# A helical minibinder for a MarR-type domain from Actinoplanes

A tryptophan, with its broad indole ring, stands out in this site on an HTH marR-type domain-containing protein from Actinoplanes. The rest of the site is largely helical and nonpolar, interspersed with charged and polar side chains. The binder is a 71-residue miniprotein with three helices. Every structure and effect described here is a prediction; no binding measurements are involved.

Target sequence: MSVEDLVTQRPLGRLVAMLAREFVARMATVLQRHGFTDAGWWLLSELAAAPAGGLPLGEIARRAGLGASTATLFSDQFAERGLLVRQRSASNRRLVVAELTEAGRACVAAVRADLNDLFEGTYERLTSVEREVLTGLLTRLLDPETSDELPRG

Starting binder: METIEELDEKADKLKSPADYEKQYNKFQDKQREADENLDPDSEEYKKFQRVLIKFHLKFVLFMLRFFESRS

This is the structural model for those sequences.
Amino acid sequence: MSVEDLVTQRPLGRLVAMLAREFVARMATVLQRHGFTDAGWWLLSELAAAPAGGLPLGEIARRAGLGASTATLFSDQFAERGLLVRQRSASNRRLVVAELTEAGRACVAAVRADLNDLFEGTYERLTSVEREVLTGLLTRLLDPETSDELPRG
Amino acid sequence: METIEELDEKADKLKSPADYEKQYNKFQDKQREADENLDPDSEEYKKFQRVLIKFHLKFVLFMLRFFESRS
Repeated sequence: MSVEDLVTQRPLGRLVAMLAREFVARMATVLQRHGFTDAGWWLLSELAAAPAGGLPLGEIARRAGLGASTATLFSDQFAERGLLVRQRSASNRRLVVAELTEAGRACVAAVRADLNDLFEGTYERLTSVEREVLTGLLTRLLDPETSDELPRG
Repeated sequence: METIEELDEKADKLKSPADYEKQYNKFQDKQREADENLDPDSEEYKKFQRVLIKFHLKFVLFMLRFFESRS
């Protein structure tokens, strides 16, 4: 079954779209309660996944899909909240390295716990095997057959 | 306003819920234009619907994988 089949089978395509919008709306509600936009949260998530000692702010921005000025703005706000610290790299003084504080790590964990709680009822309706099967079926809908002669985005 | 081809390219590059929300607003603008100006049976309208559905599907897969990692 292809993406074109989803267009012609409107009820199924509509369900996919509704699920996407529901995920965004529910996530935004949790993030707002913790004082985050989606973009700010993504920056913190990249810091939480970073190695011990943190990462250069430019690298975190690139991983989060943010422009440099936006990343600087969020890093200023998060430093004021005590969630991260910044200092110049000893090996390259042009780089500002950002690292989560203990409070920042606790905040990320709390947000993740609330996100998991919010979606728990949805995922409990499916076993882990059923979720794997669903993911595989949805993946097949995206790329039933791709020409190697066409660029991939 | 972006073309259908430009929207399709950005859908292929989604990295986050923030990217999805940003692009969703552009898709809504394009949907209103398509509903006002195109026949629903036309190939151009169907092409847009395929791009839009792909966009939503990529995000659903992103979110399903995100929550699987917590297990």

Initially, binder helix 2 lies near the target's R21, V24 and W42, while helix 3 crosses a nonpolar surface that includes target V16, F23, L138 and L142. Each round makes several swaps in the binder and is compared with the best design so far.

## Helix 3 and the nonpolar surface

Round 1 combines D12->K in helix 1 with I53->F in helix 3 and is predicted to be helpful. Binder I53 touched only the target's G13, whereas the phenyl ring also reaches V7, L12, V16 and L141 as the binder repositions. Binder K12 forms a salt bridge with target E145, where the aspartate had no stable partner. Either nonpolar burial or charge pairing could explain the gain, and both swaps are carried forward.

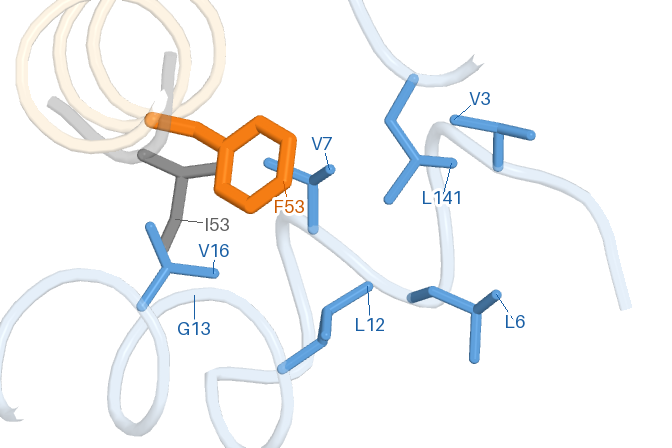
I53->F beside target V7, L12, G13, V16 and L141, with the old side chain gray, the new one orange and the target's residues blue. Each close-up shows one of several predicted models, with close polar atoms joined by dashes; a bond that most other predictions lack is treated as absent in the text.

In round 2, A18->S in helix 2 and V60->L in helix 3 are together predicted to be harmful. Binder A18 had rested against target W42, and V60 against L19 and A20. The variant cannot be placed reliably, so crowding by the longer leucine is only a conjecture. Neither swap is kept.

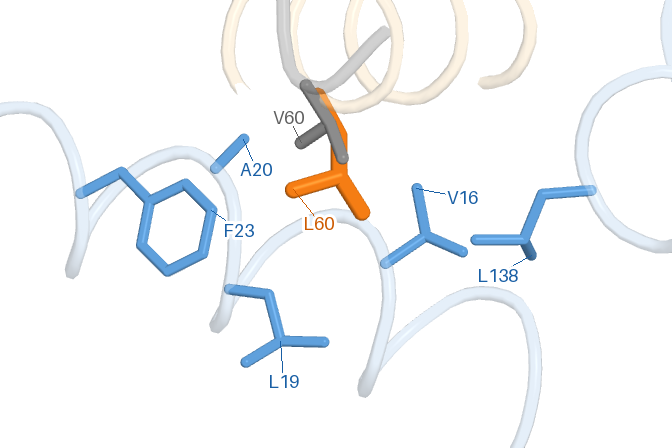
V60->L among target V16, L19, A20, F23 and L138.

Round 3, with F53->W and V60->F, is predicted to be severely damaging and is discarded. Both swaps enlarge side chains already in contact with the target, one near G13 and V16, the other at L19 and A20. The rings may be too bulky, but there is no dependable model of the complex to show it.

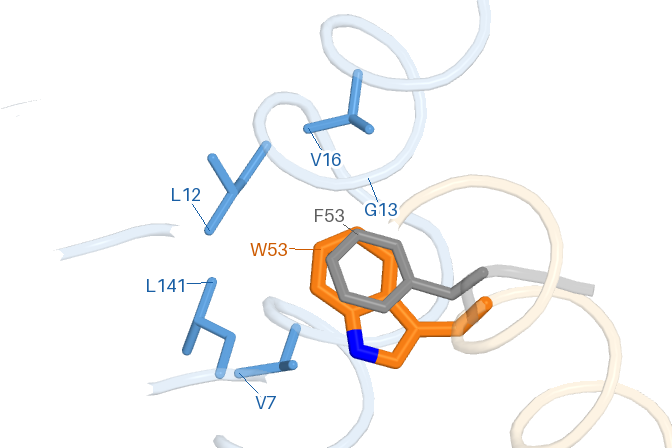
F53->W near target V7, L12, G13, V16 and L141.

## Helix 2 and the flanks of helix 3

The pairing of A18->E with H56->P in round 4 is predicted to be damaging. Binder A18 lay against target W42, and H56 against V16 and A17; where their replacements sit is uncertain. Glutamate could be repelled by the target's nearby D38, and proline, lacking a backbone NH, could disrupt helix 3. Both are dropped.

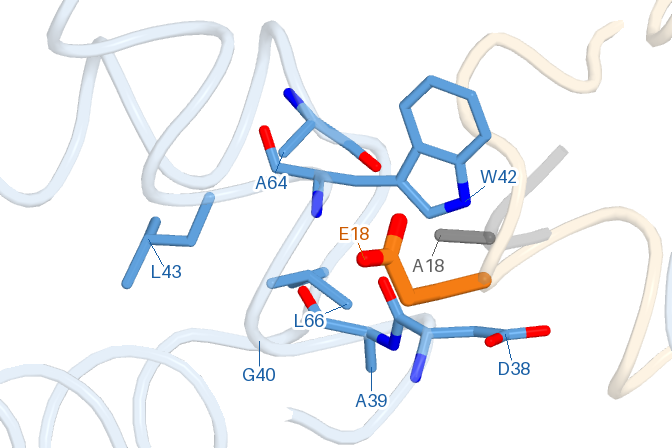
A18->E, overlaid on the earlier design's pose, near target D38, A39, W42 and A64.

Round 5 tries Y20->L in helix 2 and Y45->K in helix 3, a combination predicted to be harmful. Binder Y20 only grazed target A20 and V24, and Y45 only grazed R10. These faint contacts do not explain the result, and the variant has no trustworthy placement. Both tyrosines stay.

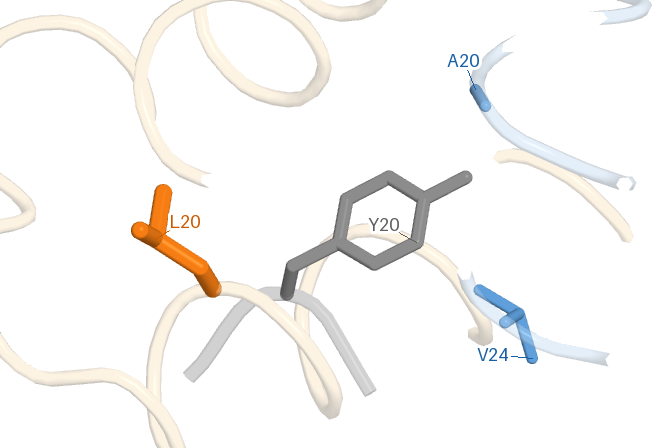
Y20->L beside target A20 and V24.

K58->R and L61->I, both in helix 3, are predicted to be advantageous in round 6. Binder R58 lies against target L142, as the lysine did. I61 retains target L138 but exchanges L142 for T139, so its branched shape may suit that stretch of helix. Contacts along binder helix 2 also rearrange, leaving the cause open. The pair joins the best design so far.

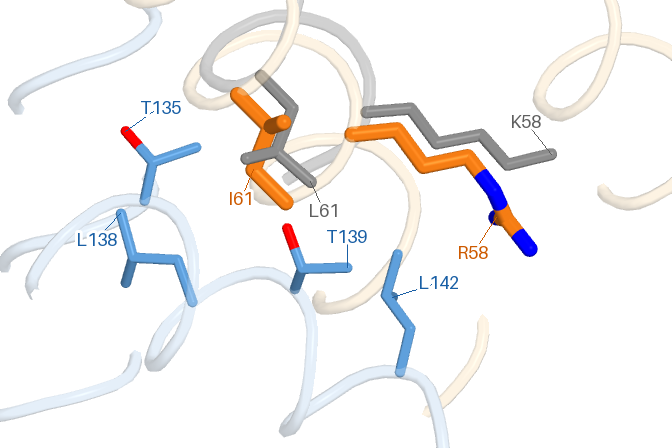
L61->I and K58->R along target T135, L138, T139 and L142.

Round 7 brings A18->N and R65->K, is predicted to be helpful, and is carried forward. Binder A18 had touched target D38 and A39, with a backbone hydrogen bond to D38. In a shifted arrangement, N18 meets target A39, W42 and G65 and hydrogen bonds to the backbone of A64. Binder K65, in helix 3, stays against target T135 but lacks the arginine's hydrogen bond to T139. New polar contacts around helix 2 plausibly outweigh that loss.

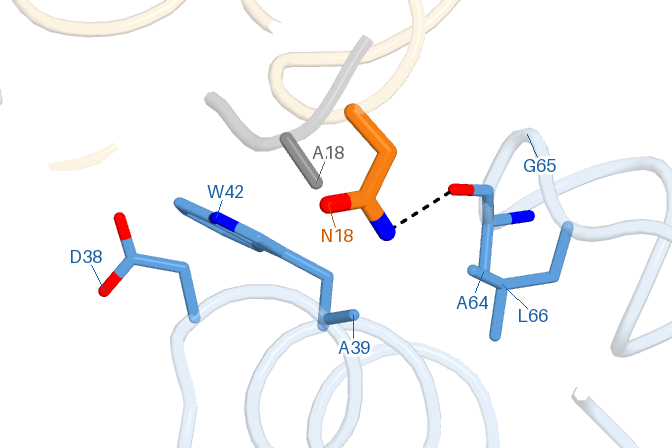
A18->N among target D38, A39, W42, A64 and G65.

In round 8, L64->F in helix 3 and S71->N at the binder's C-terminus are predicted to be very harmful. F64 keeps the leucine's contact with target F23 and adds Y123, while position 71 has no lasting contact in either form. However, the binder moves: its S16 loses a hydrogen bond to target A64, and its E21 approaches the like-charged target D38. This displacement may cost more than the ring gains, and the swaps are set aside.

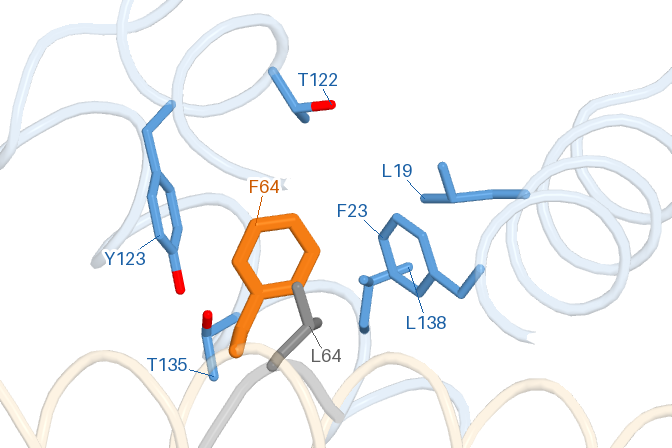
L64->F near target L19, F23, Y123 and L138.

Round 9 makes E21->V and N25->Y in helix 2 and H56->Q in helix 3, and the set is predicted to be advantageous. Binder V21 gives up the glutamate's salt bridge with target R21, keeps V24 and adds M27. Where N25 had no stable contact, Y25 lies against target V24, D38 and W42 and hydrogen bonds to D38. Binder Q56 retains target A17 but leaves V16.

The binder also resettles, so that its N18 hydrogen bonds to target W41 and S45 and its K22 meets W42. Fuller coverage of this tryptophan is a plausible reason for the gain, though no single swap can be credited. All three enter the best design so far.

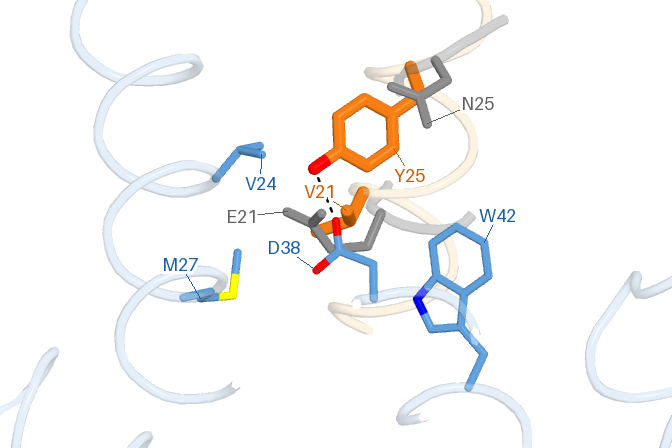
E21->V and N25->Y at target V24, M27, D38 and W42, with the old binder overlaid on the new pose.

Round 10, comprising V21->Y, R50->K and K65->Q, is predicted to be strongly damaging. Binder Y21 adds target D38 and W42 to the valine's contacts, hydrogen bonding to D38. In helix 3, the previously unengaged position 50 gains a salt bridge with target D5, and Q65 remains against T135. Yet binder Y25 no longer rests against target D38, and N18 loses its bond to S45. The two tyrosines may compete for one space, and the variant is rejected.

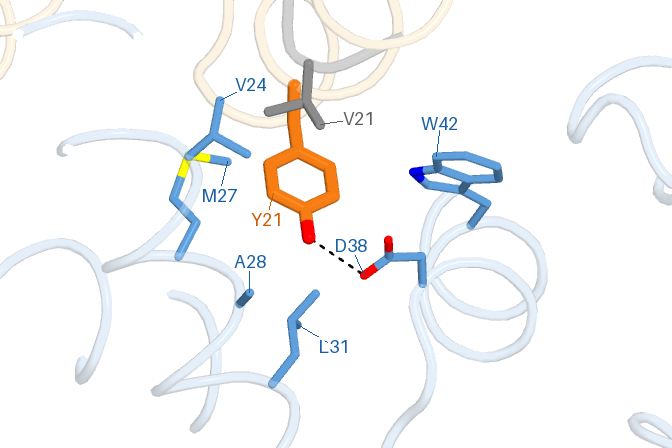
V21->Y beside target V24, M27, D38 and W42.

## The middle of the interface and its edges

A strongly harmful effect is predicted for Y24->I with V60->A in round 11. Binder Y24, in helix 2, spanned target A20, R21 and V24, but isoleucine reaches only V24. Binder V60 sat against target L19, A20 and F23, whereas alanine merely brushes V16 and L138. Shrinking both side chains probably leaves the middle of the interface underfilled. Neither swap is retained.

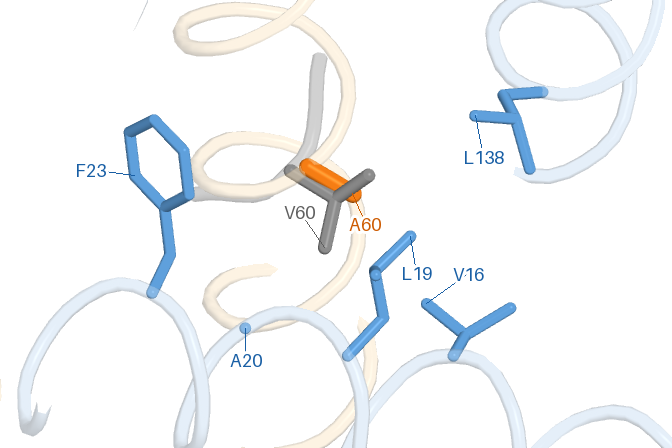
V60->A among target V16, L19, A20, F23 and L138.

Round 12 pairs K22->R with L64->F and is predicted to be harmless, without an advantage that would replace the best design so far. Binder R22 stays against target W42 and touches A64, though without the lysine's hydrogen bond to that backbone. F64 meets target Y123 and L134, just as the leucine now does. The contrast with round 8 suggests that the ring's effect depends on the surrounding design.

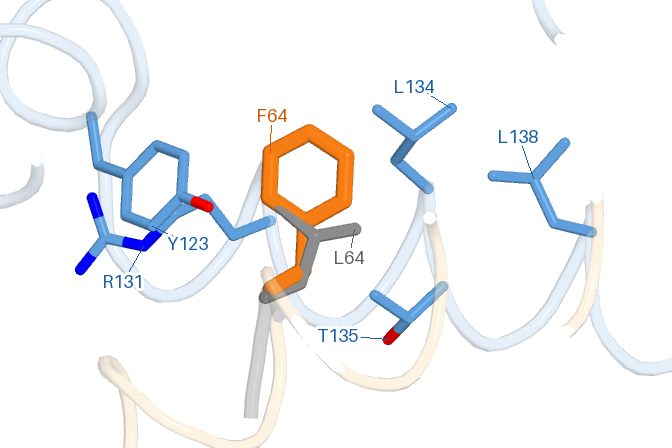
L64->F near target Y123, R131, L134, T135 and L138.

In round 13, E5->D and K22->R are predicted to be tolerated, with no real change, and are not adopted. Binder position 5, in helix 1, makes no lasting target contact with either acid. R22 preserves both the contact with target W42 and the hydrogen bond to A64, so the two long basic side chains appear interchangeable.

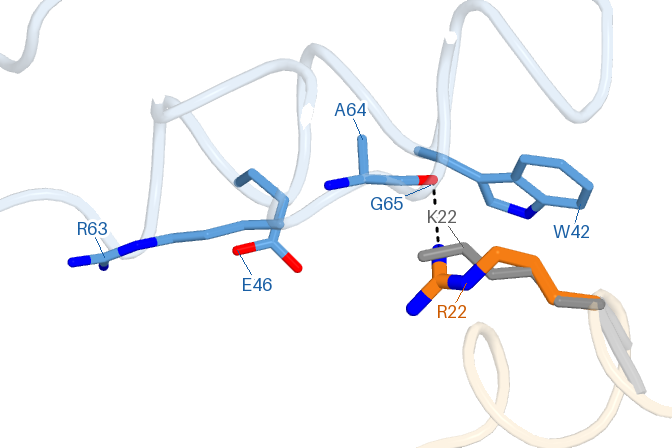
K22->R beside target W42, R63, A64 and G65.

N18->M and I61->T, in round 14, are predicted to be highly damaging. Binder M18 still touches target W42 but forfeits the amide's hydrogen bonds to W41 and S45. T61 keeps target L138 and trades T139 for L142, bringing a hydroxyl to a pair of leucines. Each swap seems to mismatch the polarity of its surroundings, and both are discarded.

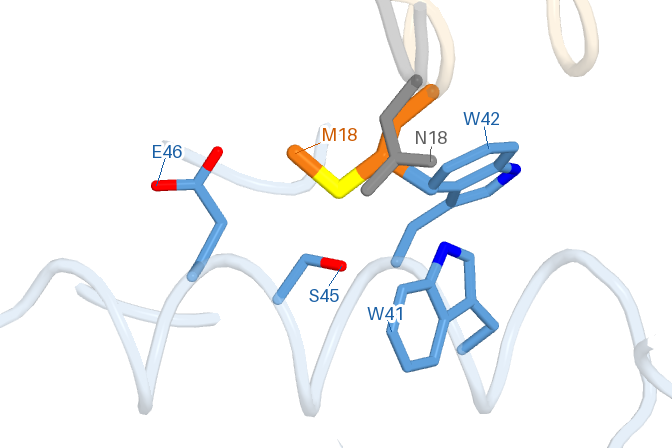
N18->M near target W41, W42, S45 and E46.

## The second half of helix 3

Round 15 introduces L57->H and F67->L, which are predicted to be harmful. Binder L57 nestled among target V16, L138, L141 and L142; the more polar histidine keeps only V16 and L142. Binder L67 holds target F119 and Y123 but loses the phenylalanine's contact with N116. Poorer nonpolar filling is a likely cause, and the earlier residues remain.

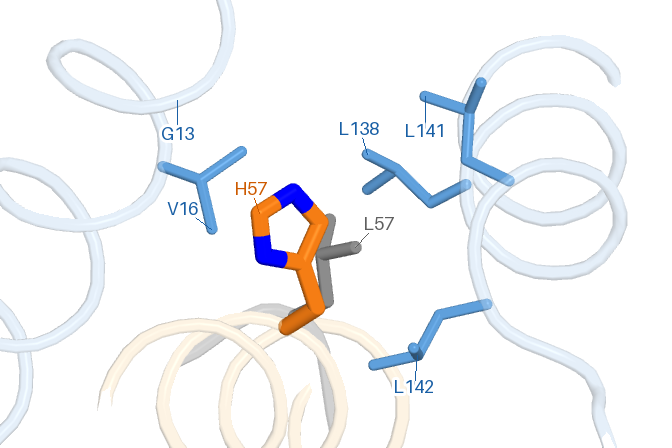
L57->H among target V16, L138, L141 and L142.

With Y24->E and F67->L, round 16 is predicted to be damaging and is not carried forward. Binder E24 touches only target V24, giving up A20 and R21 and forming no salt bridge with that arginine. L67 keeps target F119 and Y123 and exchanges N116 for E120. Losing broad aromatic surfaces may be the problem, although F67->L is never tested alone.

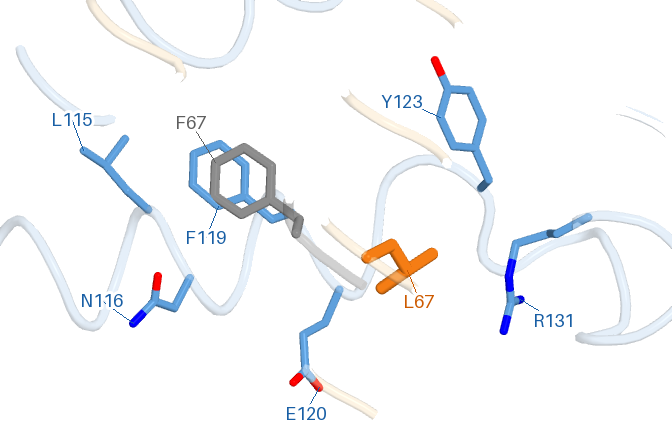
F67->L near target N116, F119, E120 and Y123.

Round 17 groups L64->F, E68->D and S71->N; the set is predicted to be tolerated but no better, and is not kept. Binder F64 adds target R131 and T135 to the leucine's contacts. D68 forms a salt bridge with target R131, which the glutamate only skimmed, while N71 loses the serine's faint contact with E120. Binder M63 and F67 let go of target M27 and N116, respectively, perhaps cancelling the gains.

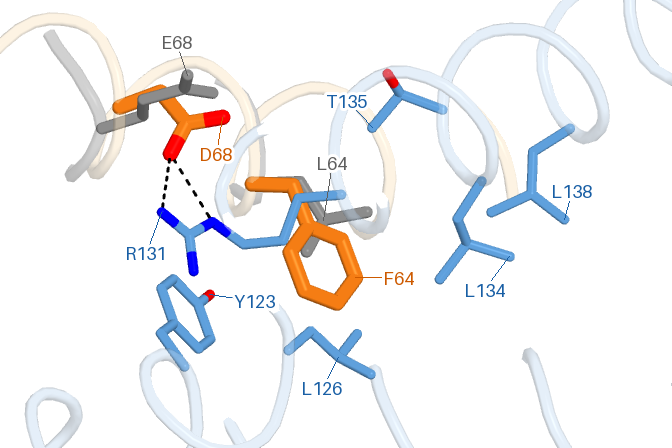
L64->F and E68->D near target Y123, R131, L134 and T135.

K22->R, D29->E and L64->F are predicted to be harmless in round 18, leaving the best design so far in place. Binder R22 maintains the lysine's contact with target W42 and its hydrogen bond to A64. F64 shares the leucine's partners, target Y123 and L134, and position 29 in helix 2 stays clear of the target. The largely preserved contacts fit the neutral result.

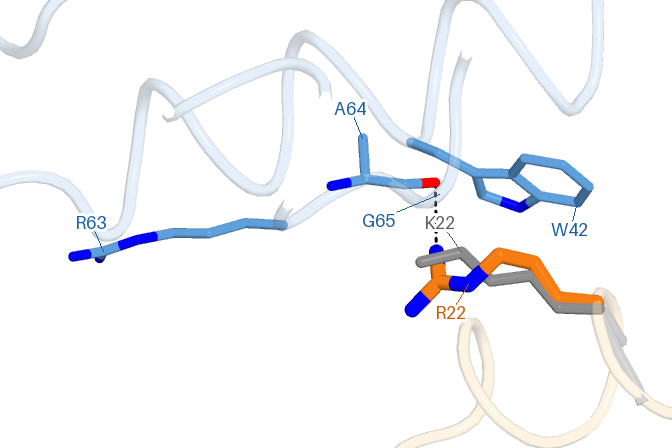
K22->R next to target W42, R63, A64 and G65.

## The complete interface

The best design overall comes from round 9 and carries D12->K, A18->N, E21->V, N25->Y, I53->F, H56->Q, K58->R, L61->I and R65->K. It is predicted to be far better than the starting binder, and its interface is modelled with confidence.

Final binder: METIEELDEKAKKLKSPNDYVKQYYKFQDKQREADENLDPDSEEYKKFQRVLFKFQLRFVIFMLKFFESRS

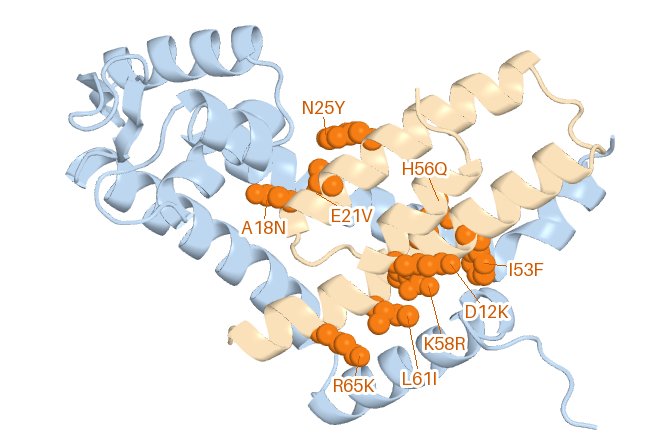
The whole final complex, with the target pale blue, the binder pale orange and the side chains that differ from the start as orange spheres.

Because swaps were always made in groups, preferences at single positions are inferences. On binder helix 2, the predictions favor surrounding the target's W42 with side chains that can also hydrogen bond: an amide at 18 for target W41 and S45, lysine or arginine at 22 for the A64 backbone, and tyrosine at 25 for D38. They also favor a compact nonpolar residue at 21 and a tyrosine at 24 across target A20, R21 and V24.

On helix 3, the predictions favor a well-fitted nonpolar face: phenylalanine at 53 over target G13 and V16, leucine at 57 and isoleucine at 61 by L138, valine at 60 against L19, A20 and F23, and phenylalanine at 67 against F119 and Y123. Binder position 64 accepts leucine or phenylalanine in the final arrangement.

The predictions argue against resizing binder position 60, placing polar residues at 57 or 61, crowding 21 with a ring, removing the rings at 24 and 67, or putting proline within helix 3. They give little reason to add peripheral salt bridges at the expense of existing nonpolar contacts and hydrogen bonds.